Side-chain swaps in a minibinder against a putative AraC family regulator

Target, a putative AraC family transcriptional regulator from Enterobacterales: MNNQSTFCSELINWIENNINERLHLDDIALKSGYSKWHLQRLFKNNTGISLGLFIKRRKLEFAYNDILTKKDTITEIALNYGFESLQGFTRAFTRRYQFPPSDIRKNRLRE

Starting minibinder, 64 residues: MEYGEEDLELLAFALRKFGSMGVSKSTLKKLLDAIYDAAQEEEVYLTDEQVVAALKRIVDRAQQ

This is the structural model for those sequences.
Amino acid sequence: MNNQSTFCSELINWIENNINERLHLDDIALKSGYSKWHLQRLFKNNTGISLGLFIKRRKLEFAYNDILTKKDTITEIALNYGFESLQGFTRAFTRRYQFPPSDIRKNRLRE
Amino acid sequence: MEYGEEDLELLAFALRKFGSMGVSKSTLKKLLDAIYDAAQEEEVYLTDEQVVAALKRIVDRAQQ
Repeated sequence: MNNQSTFCSELINWIENNINERLHLDDIALKSGYSKWHLQRLFKNNTGISLGLFIKRRKLEFAYNDILTKKDTITEIALNYGFESLQGFTRAFTRRYQFPPSDIRKNRLRE
Repeated sequence: MEYGEEDLELLAFALRKFGSMGVSKSTLKKLLDAIYDAAQEEEVYLTDEQVVAALKRIVDRAQQ
């Protein structure tokens, strides 16, 4: 595994441990020591997807787990991960999982 | 802050293309930062050609 591949793995771990409403490109660039330009190019070249899309997907995955495991409202979960509105979150979530967040929560409660 | 060789080549190209129009290096760097911030927000990756096209659009509007 070359240094760039190891770097991407370590950056991914850091992103996942810091996935919240305050995680911005500036923070990631500062942590990595790379410019915003190099960081995005390096990430795309090593992972095949844009850094922005990766972060959105991970936020939705963490939100999915929170919907199943926590008592927070769906709105609170969306805001915790930096979505600007419940409507925007619901649209992104439904596109990703084919069901709205409320349906996933209701299924949890039936079990 | 560490730039990659491809990033420096992009900046050098932009300086050659837009510097004669009075656009400073510091302005180009700020515009490039803004373009990559927007790409992050839109969840897309922009190729160098797309970044240059975005710069051209911004500079052309400013020269009107």

The site was mostly helical. Target W37 lay among binder Y3, D7, K29, L32, D33 and Y36. Basic target residues formed salt bridges with binder acids: K36 with D37, K56 with E43, and R41 with E6, D7 and D48. Binder Q40 rested against target L25 and L51.

All structures here were generated by a model, and all effects on binding were computed from them, not measured. Each mutant was made from the best design so far and compared with it.

1. M1Y/E6S/D7N sharply lowered computed binding. Binder M1 had touched target Y34 and S35, while E6 and D7 had both paired with target R41. The model could not place the mutant reliably. Losing both charges was a plausible cause, though the swaps were not tested separately.

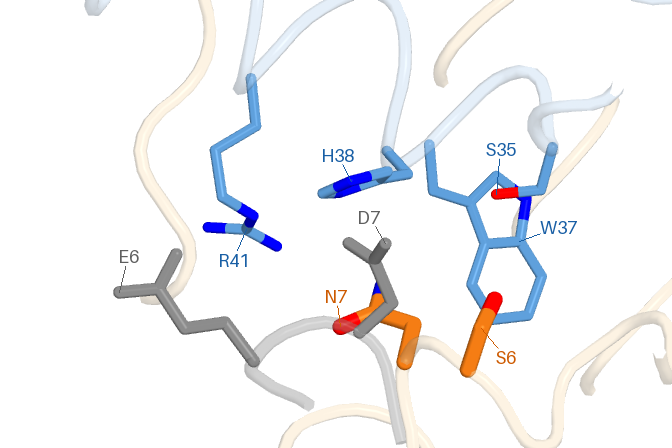
D7N and E6S overlaid on the earlier pose near target S35, W37, H38 and R41, with old side chains gray, new ones orange and target residues blue. Each close-up shows one of several predicted models, with close polar atoms joined by dashes; the text goes by what most predictions agree on, which may be fewer bonds.

2. D37Y was predicted to weaken binding greatly. Binder D37, in helix 2, had formed a salt bridge with target K36 despite lying near the acidic target D26. Tyrosine removed the charge and added bulk, and either change might explain why no dependable pose emerged.

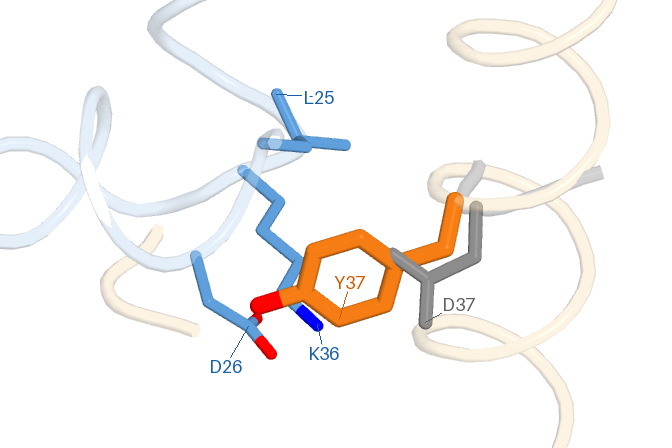
D37Y overlaid on the earlier pose, with target L25, D26 and K36.

3. With D37Q, predicted affinity decreased steeply. Glutamine is polar and smaller than tyrosine, yet the binder's position was again uncertain. This suggested that attraction to target K36 mattered more than relief from any repulsion by target D26.

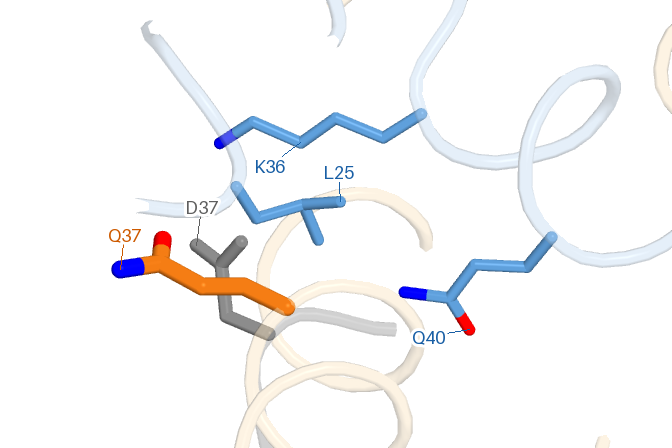
D37Q overlaid on the earlier pose, with target L25, K36 and Q40.

4. M1P/Y36F was predicted to strengthen binding, and both swaps were carried forward. Binder F36 kept the tyrosine's contacts with target W37 and Q40, including a backbone hydrogen bond to the latter, so the hydroxyl appeared dispensable. Binder P1 touched target S35 but not Y34, and binder K29 largely withdrew from target W37. These contacts did not explain the gain.

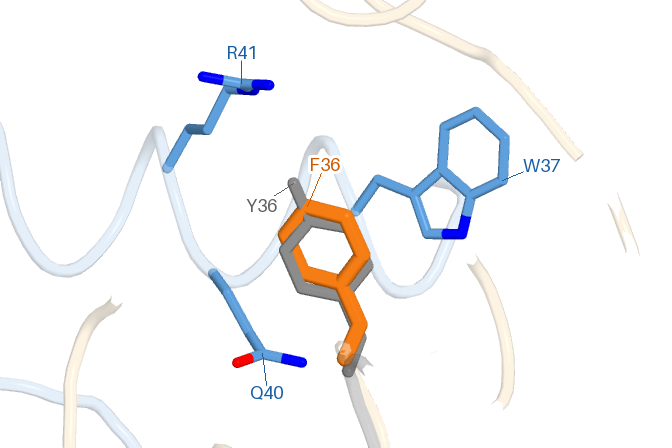
Y36F beside target W37, Q40 and R41.

5. D7N/E43R made the design far less likely to bind, by the model. Binder D7 had paired with target R41, and E43, in the loop after helix 2, with target K56. Neutralizing one acid and reversing the other's charge probably suited this basic surface poorly, but there was no reliable structure to inspect.

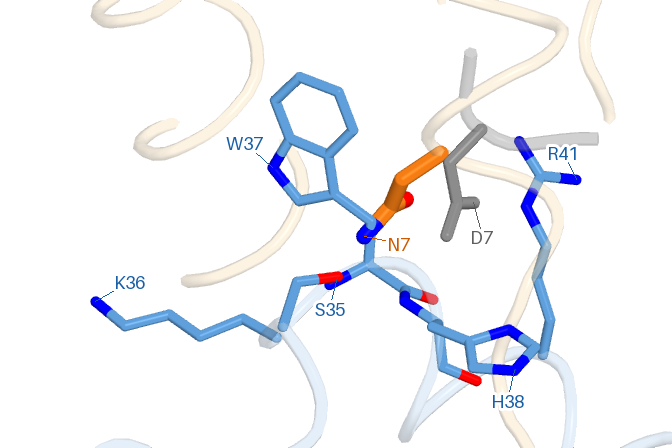
D7N overlaid on the earlier pose, with target S35, K36, W37, H38 and R41.

6. D48Y was predicted to destabilize the complex severely. Binder D48 had reached from helix 3 to form a salt bridge with target R41. A neutral ring cannot supply that pairing, which may be why the mutant found no settled position.

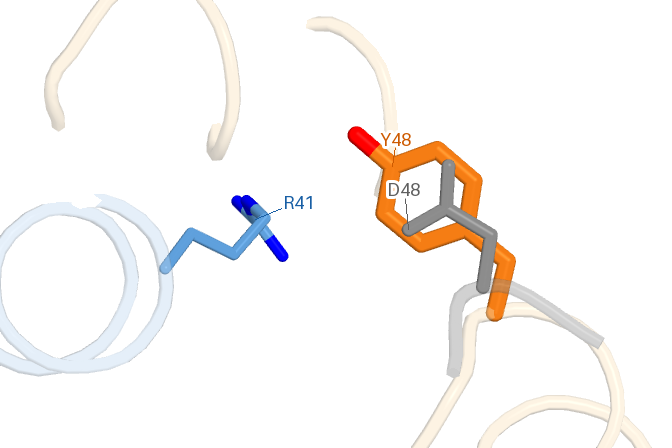
D48Y beside target R41.

7. Computed binding went far down with L32Q/D37A/E43Y. The swaps removed a hydrophobic neighbor of target W37 and the acidic partners of target K36 and K56. The resulting pose was uncertain, and the loss could not be assigned to one swap.

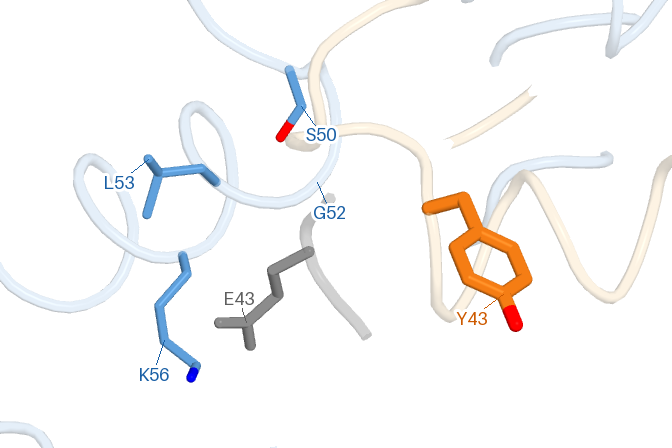
E43Y overlaid on the earlier pose, with target S50, G52, L53 and K56.

8. A39I caused a large decrease in predicted affinity. Binder A39, in helix 2, had only grazed target Q40. The larger, branched isoleucine may have crowded its surroundings, although the model gave no trustworthy arrangement to confirm this.

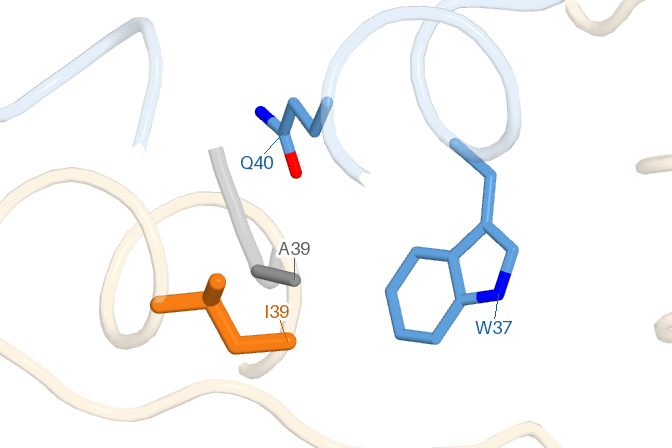
A39I near target W37 and Q40.

9. Y3S/D7Y/K29V was predicted to weaken binding substantially. Binder Y3 had lain against target S35 and W37, and D7 had engaged target W37, H38 and R41, whereas K29 was by now marginal. Loss of the ring at position 3 or the acid at position 7 could account for the poorly defined complex.

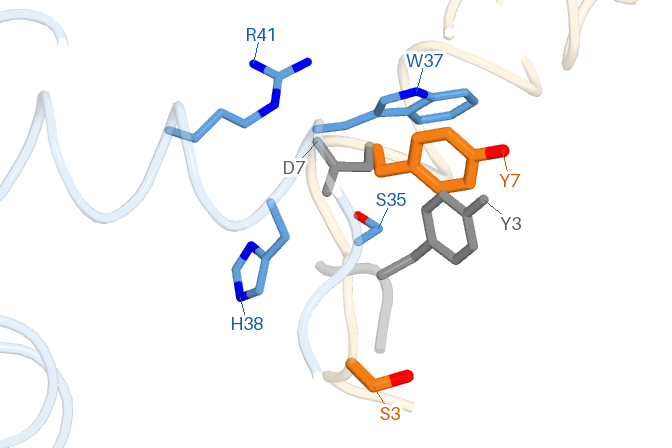
D7Y and Y3S overlaid on the earlier pose, with target S35, W37, H38 and R41.

10. L32R left the design much less likely to bind, by the model. Binder L32 had offered a nonpolar surface to target W37. A long, positive side chain presumably fitted badly in this already basic region, and the mutant could not be positioned with confidence.

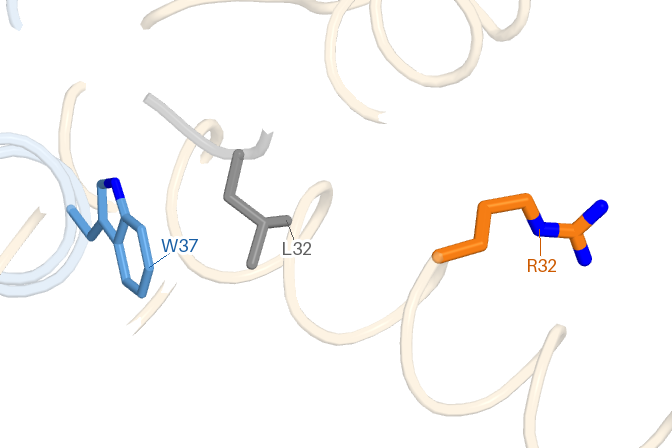
L32R overlaid on the earlier pose, with target W37.

11. Computed binding went down with E6D/Q40V/E43R. Binder D6 gained a salt bridge with target R41, and D7 a hydrogen bond to target S35. However, binder V40, which touched target L25 and Q40, lost the glutamine's contact with target L51 and its hydrogen bond to the target G52 backbone. Binder R43 kept the packing and the backbone hydrogen bond to target S50, but put a positive charge beside target K56. The losses apparently outweighed the gains.

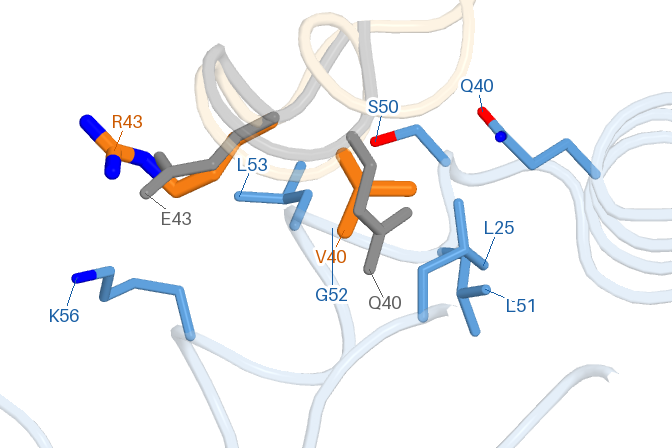
E43R and Q40V among target L25, Q40, S50, L51, G52, L53 and K56.

12. V44I was predicted to destabilize the complex greatly. Binder V44 had only brushed target S50, although its loop neighbors E43 and Y45 both engaged the target. The contacts did not explain why one extra carbon left the pose unresolved.

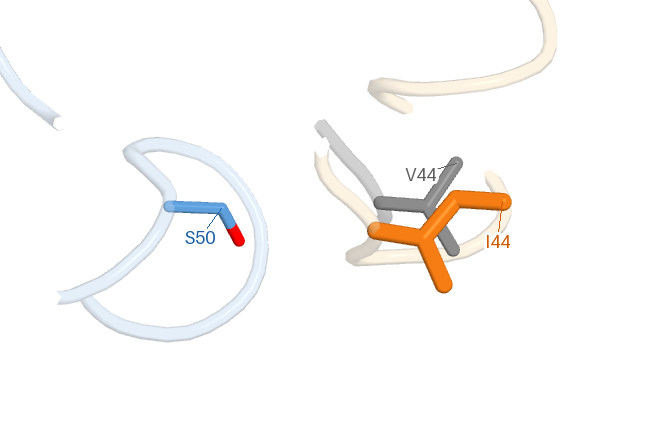
V44I near target S50.

13. Predicted affinity decreased sharply with P1M/L15I/Q40H. Binder P1 had touched target S35, L15 had made no lasting contact, and Q40 had met target L25, L51 and G52. Without a credible pose, the effect of histidine could not be separated from the other swaps.

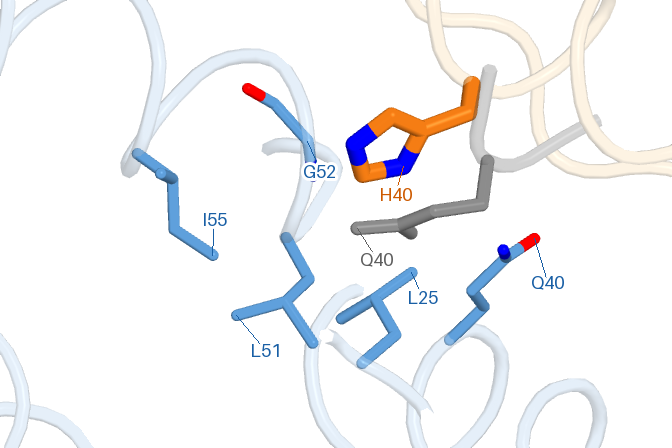
Binder Q40H among target L25, Q40, L51, G52 and I55.

14. L10I/D33Q sent computed binding far down. Binder L10 had scarcely reached target R41, while D33 had hydrogen-bonded to target W37. The longer, neutral glutamine may have disturbed that bond, or isoleucine may have unsettled helix 1; the structure was too uncertain to tell.

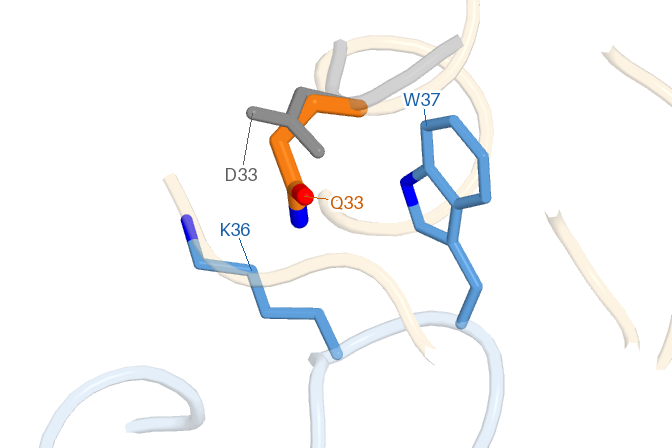
D33Q overlaid on the earlier pose, with target K36 and W37.

15. P1I/D7E was predicted to weaken binding severely. Glutamate preserved the charge of binder D7, but its extra length may have spoiled the hydrogen bond to the target H38 backbone. No firm pose emerged, and replacing the proline beside target S35 could also have contributed.

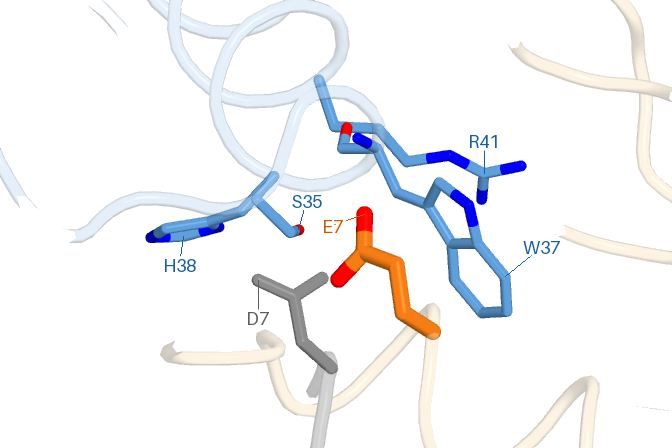
D7E beside target S35, W37, H38 and R41.

16. By the model, E2L/D7I/D37E was far less likely to bind. Binder E2 had bonded to target G33 and S35 through backbone atoms, which leucine also has. Losing the acid at position 7 or lengthening the partner of target K36 therefore seemed a likelier cause of the uncertain placement.

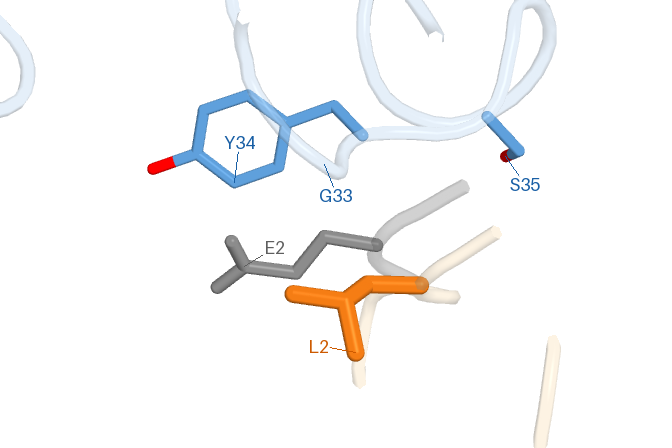
E2L near target G33, Y34 and S35.

17. Predicted affinity increased with Q40F, which was carried forward. Binder F40 gave up the hydrogen bond to the target G52 backbone but nestled against that glycine, retained target L25 and L51, and reached target I28 and I55. Binder F36 no longer packed against target Q40. Filling the hydrophobic pocket with a ring was apparently worth more than the contacts surrendered.

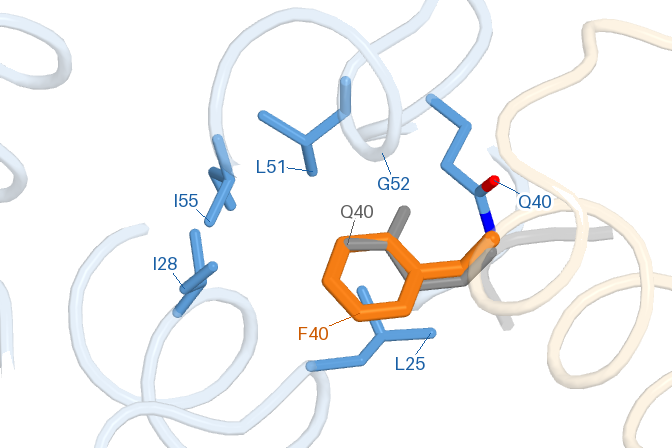
Binder Q40F among target L25, I28, Q40, L51, G52 and I55.

18. E6L lowered computed binding by a wide margin. Binder E6 had lain against target R41, whereas L6 met target W37 and H38. Binder Y3, D7 and L10 gained contacts, but P1 lost target S35, and E2 lost target Y34 and its backbone bond to target G33. Leucine seemed to draw this end of the binder into a less favorable arrangement.

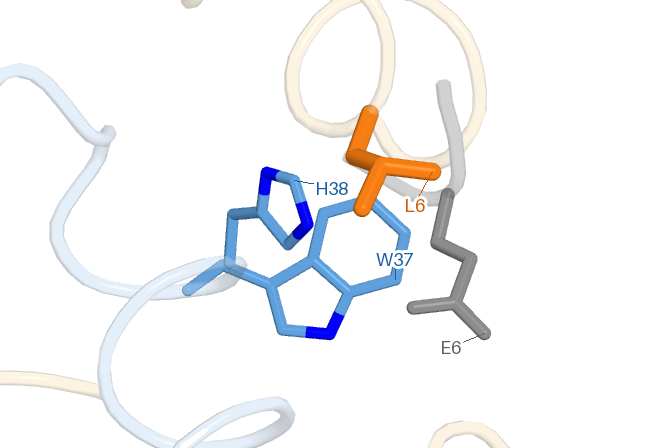
E6L near target W37 and H38, with the old binder overlaid on the new pose.

19. S20V/M21R/V52I was predicted to stabilize the complex, and all three swaps were kept. Binder positions 20 and 21, in a loop, and 52, in helix 3, made no persistent target contact before or after. Binder P1 moved from target S35 toward A29, L30 and G33, while binder E2 lost its hold on target G33 and Y34. An indirect effect on the binder's shape was possible, but no single swap could be credited.

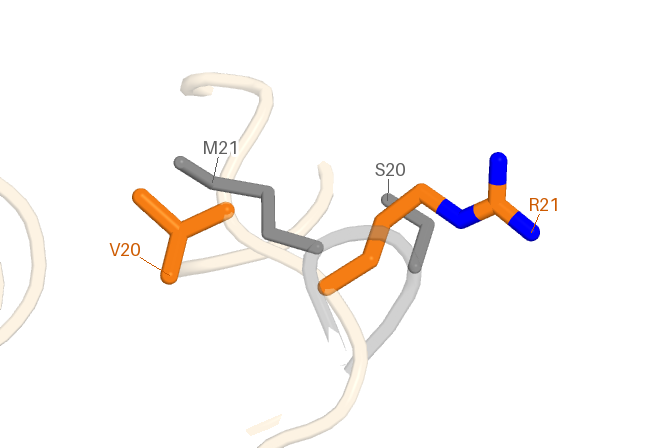
S20V and M21R, with the old binder overlaid on the new pose and no target residue near enough to draw.

The best design overall was mutant 19, which carried M1P/S20V/M21R/Y36F/Q40F/V52I and was predicted to bind far better than the start.

Final sequence: PEYGEEDLELLAFALRKFGVRGVSKSTLKKLLDAIFDAAFEEEVYLTDEQVIAALKRIVDRAQQ

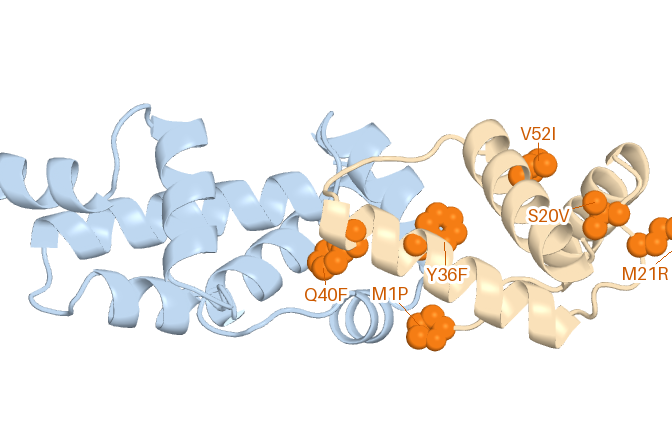
The final complex, with the target pale blue, the binder pale orange and side chains that differ from the start as orange spheres.

For this target, the predictions favored hydrophobic contacts flanked by acids. The clearest gain came from phenylalanine at binder position 40, in the pocket formed by target L25, I28, L51, G52 and I55. Binder Y3, L11 and F36 supplied aromatic and aliphatic surfaces around target W37, and binder Y45 lay across target Q40, R41 and K44. Among the binder's acids, D33 and D37 paired with target K36, D48 with target R41 and E43 with target K56, while D7 hydrogen-bonded to target H38.

Single swaps supported keeping aspartate at binder positions 37 and 48; the case for D7, D33 and E43 rested on combined mutants. The predictions disfavored removing these charges, placing arginine at 32 or leucine at 6, and enlarging A39 or V44 to isoleucine, even though those last two residues hardly met the target.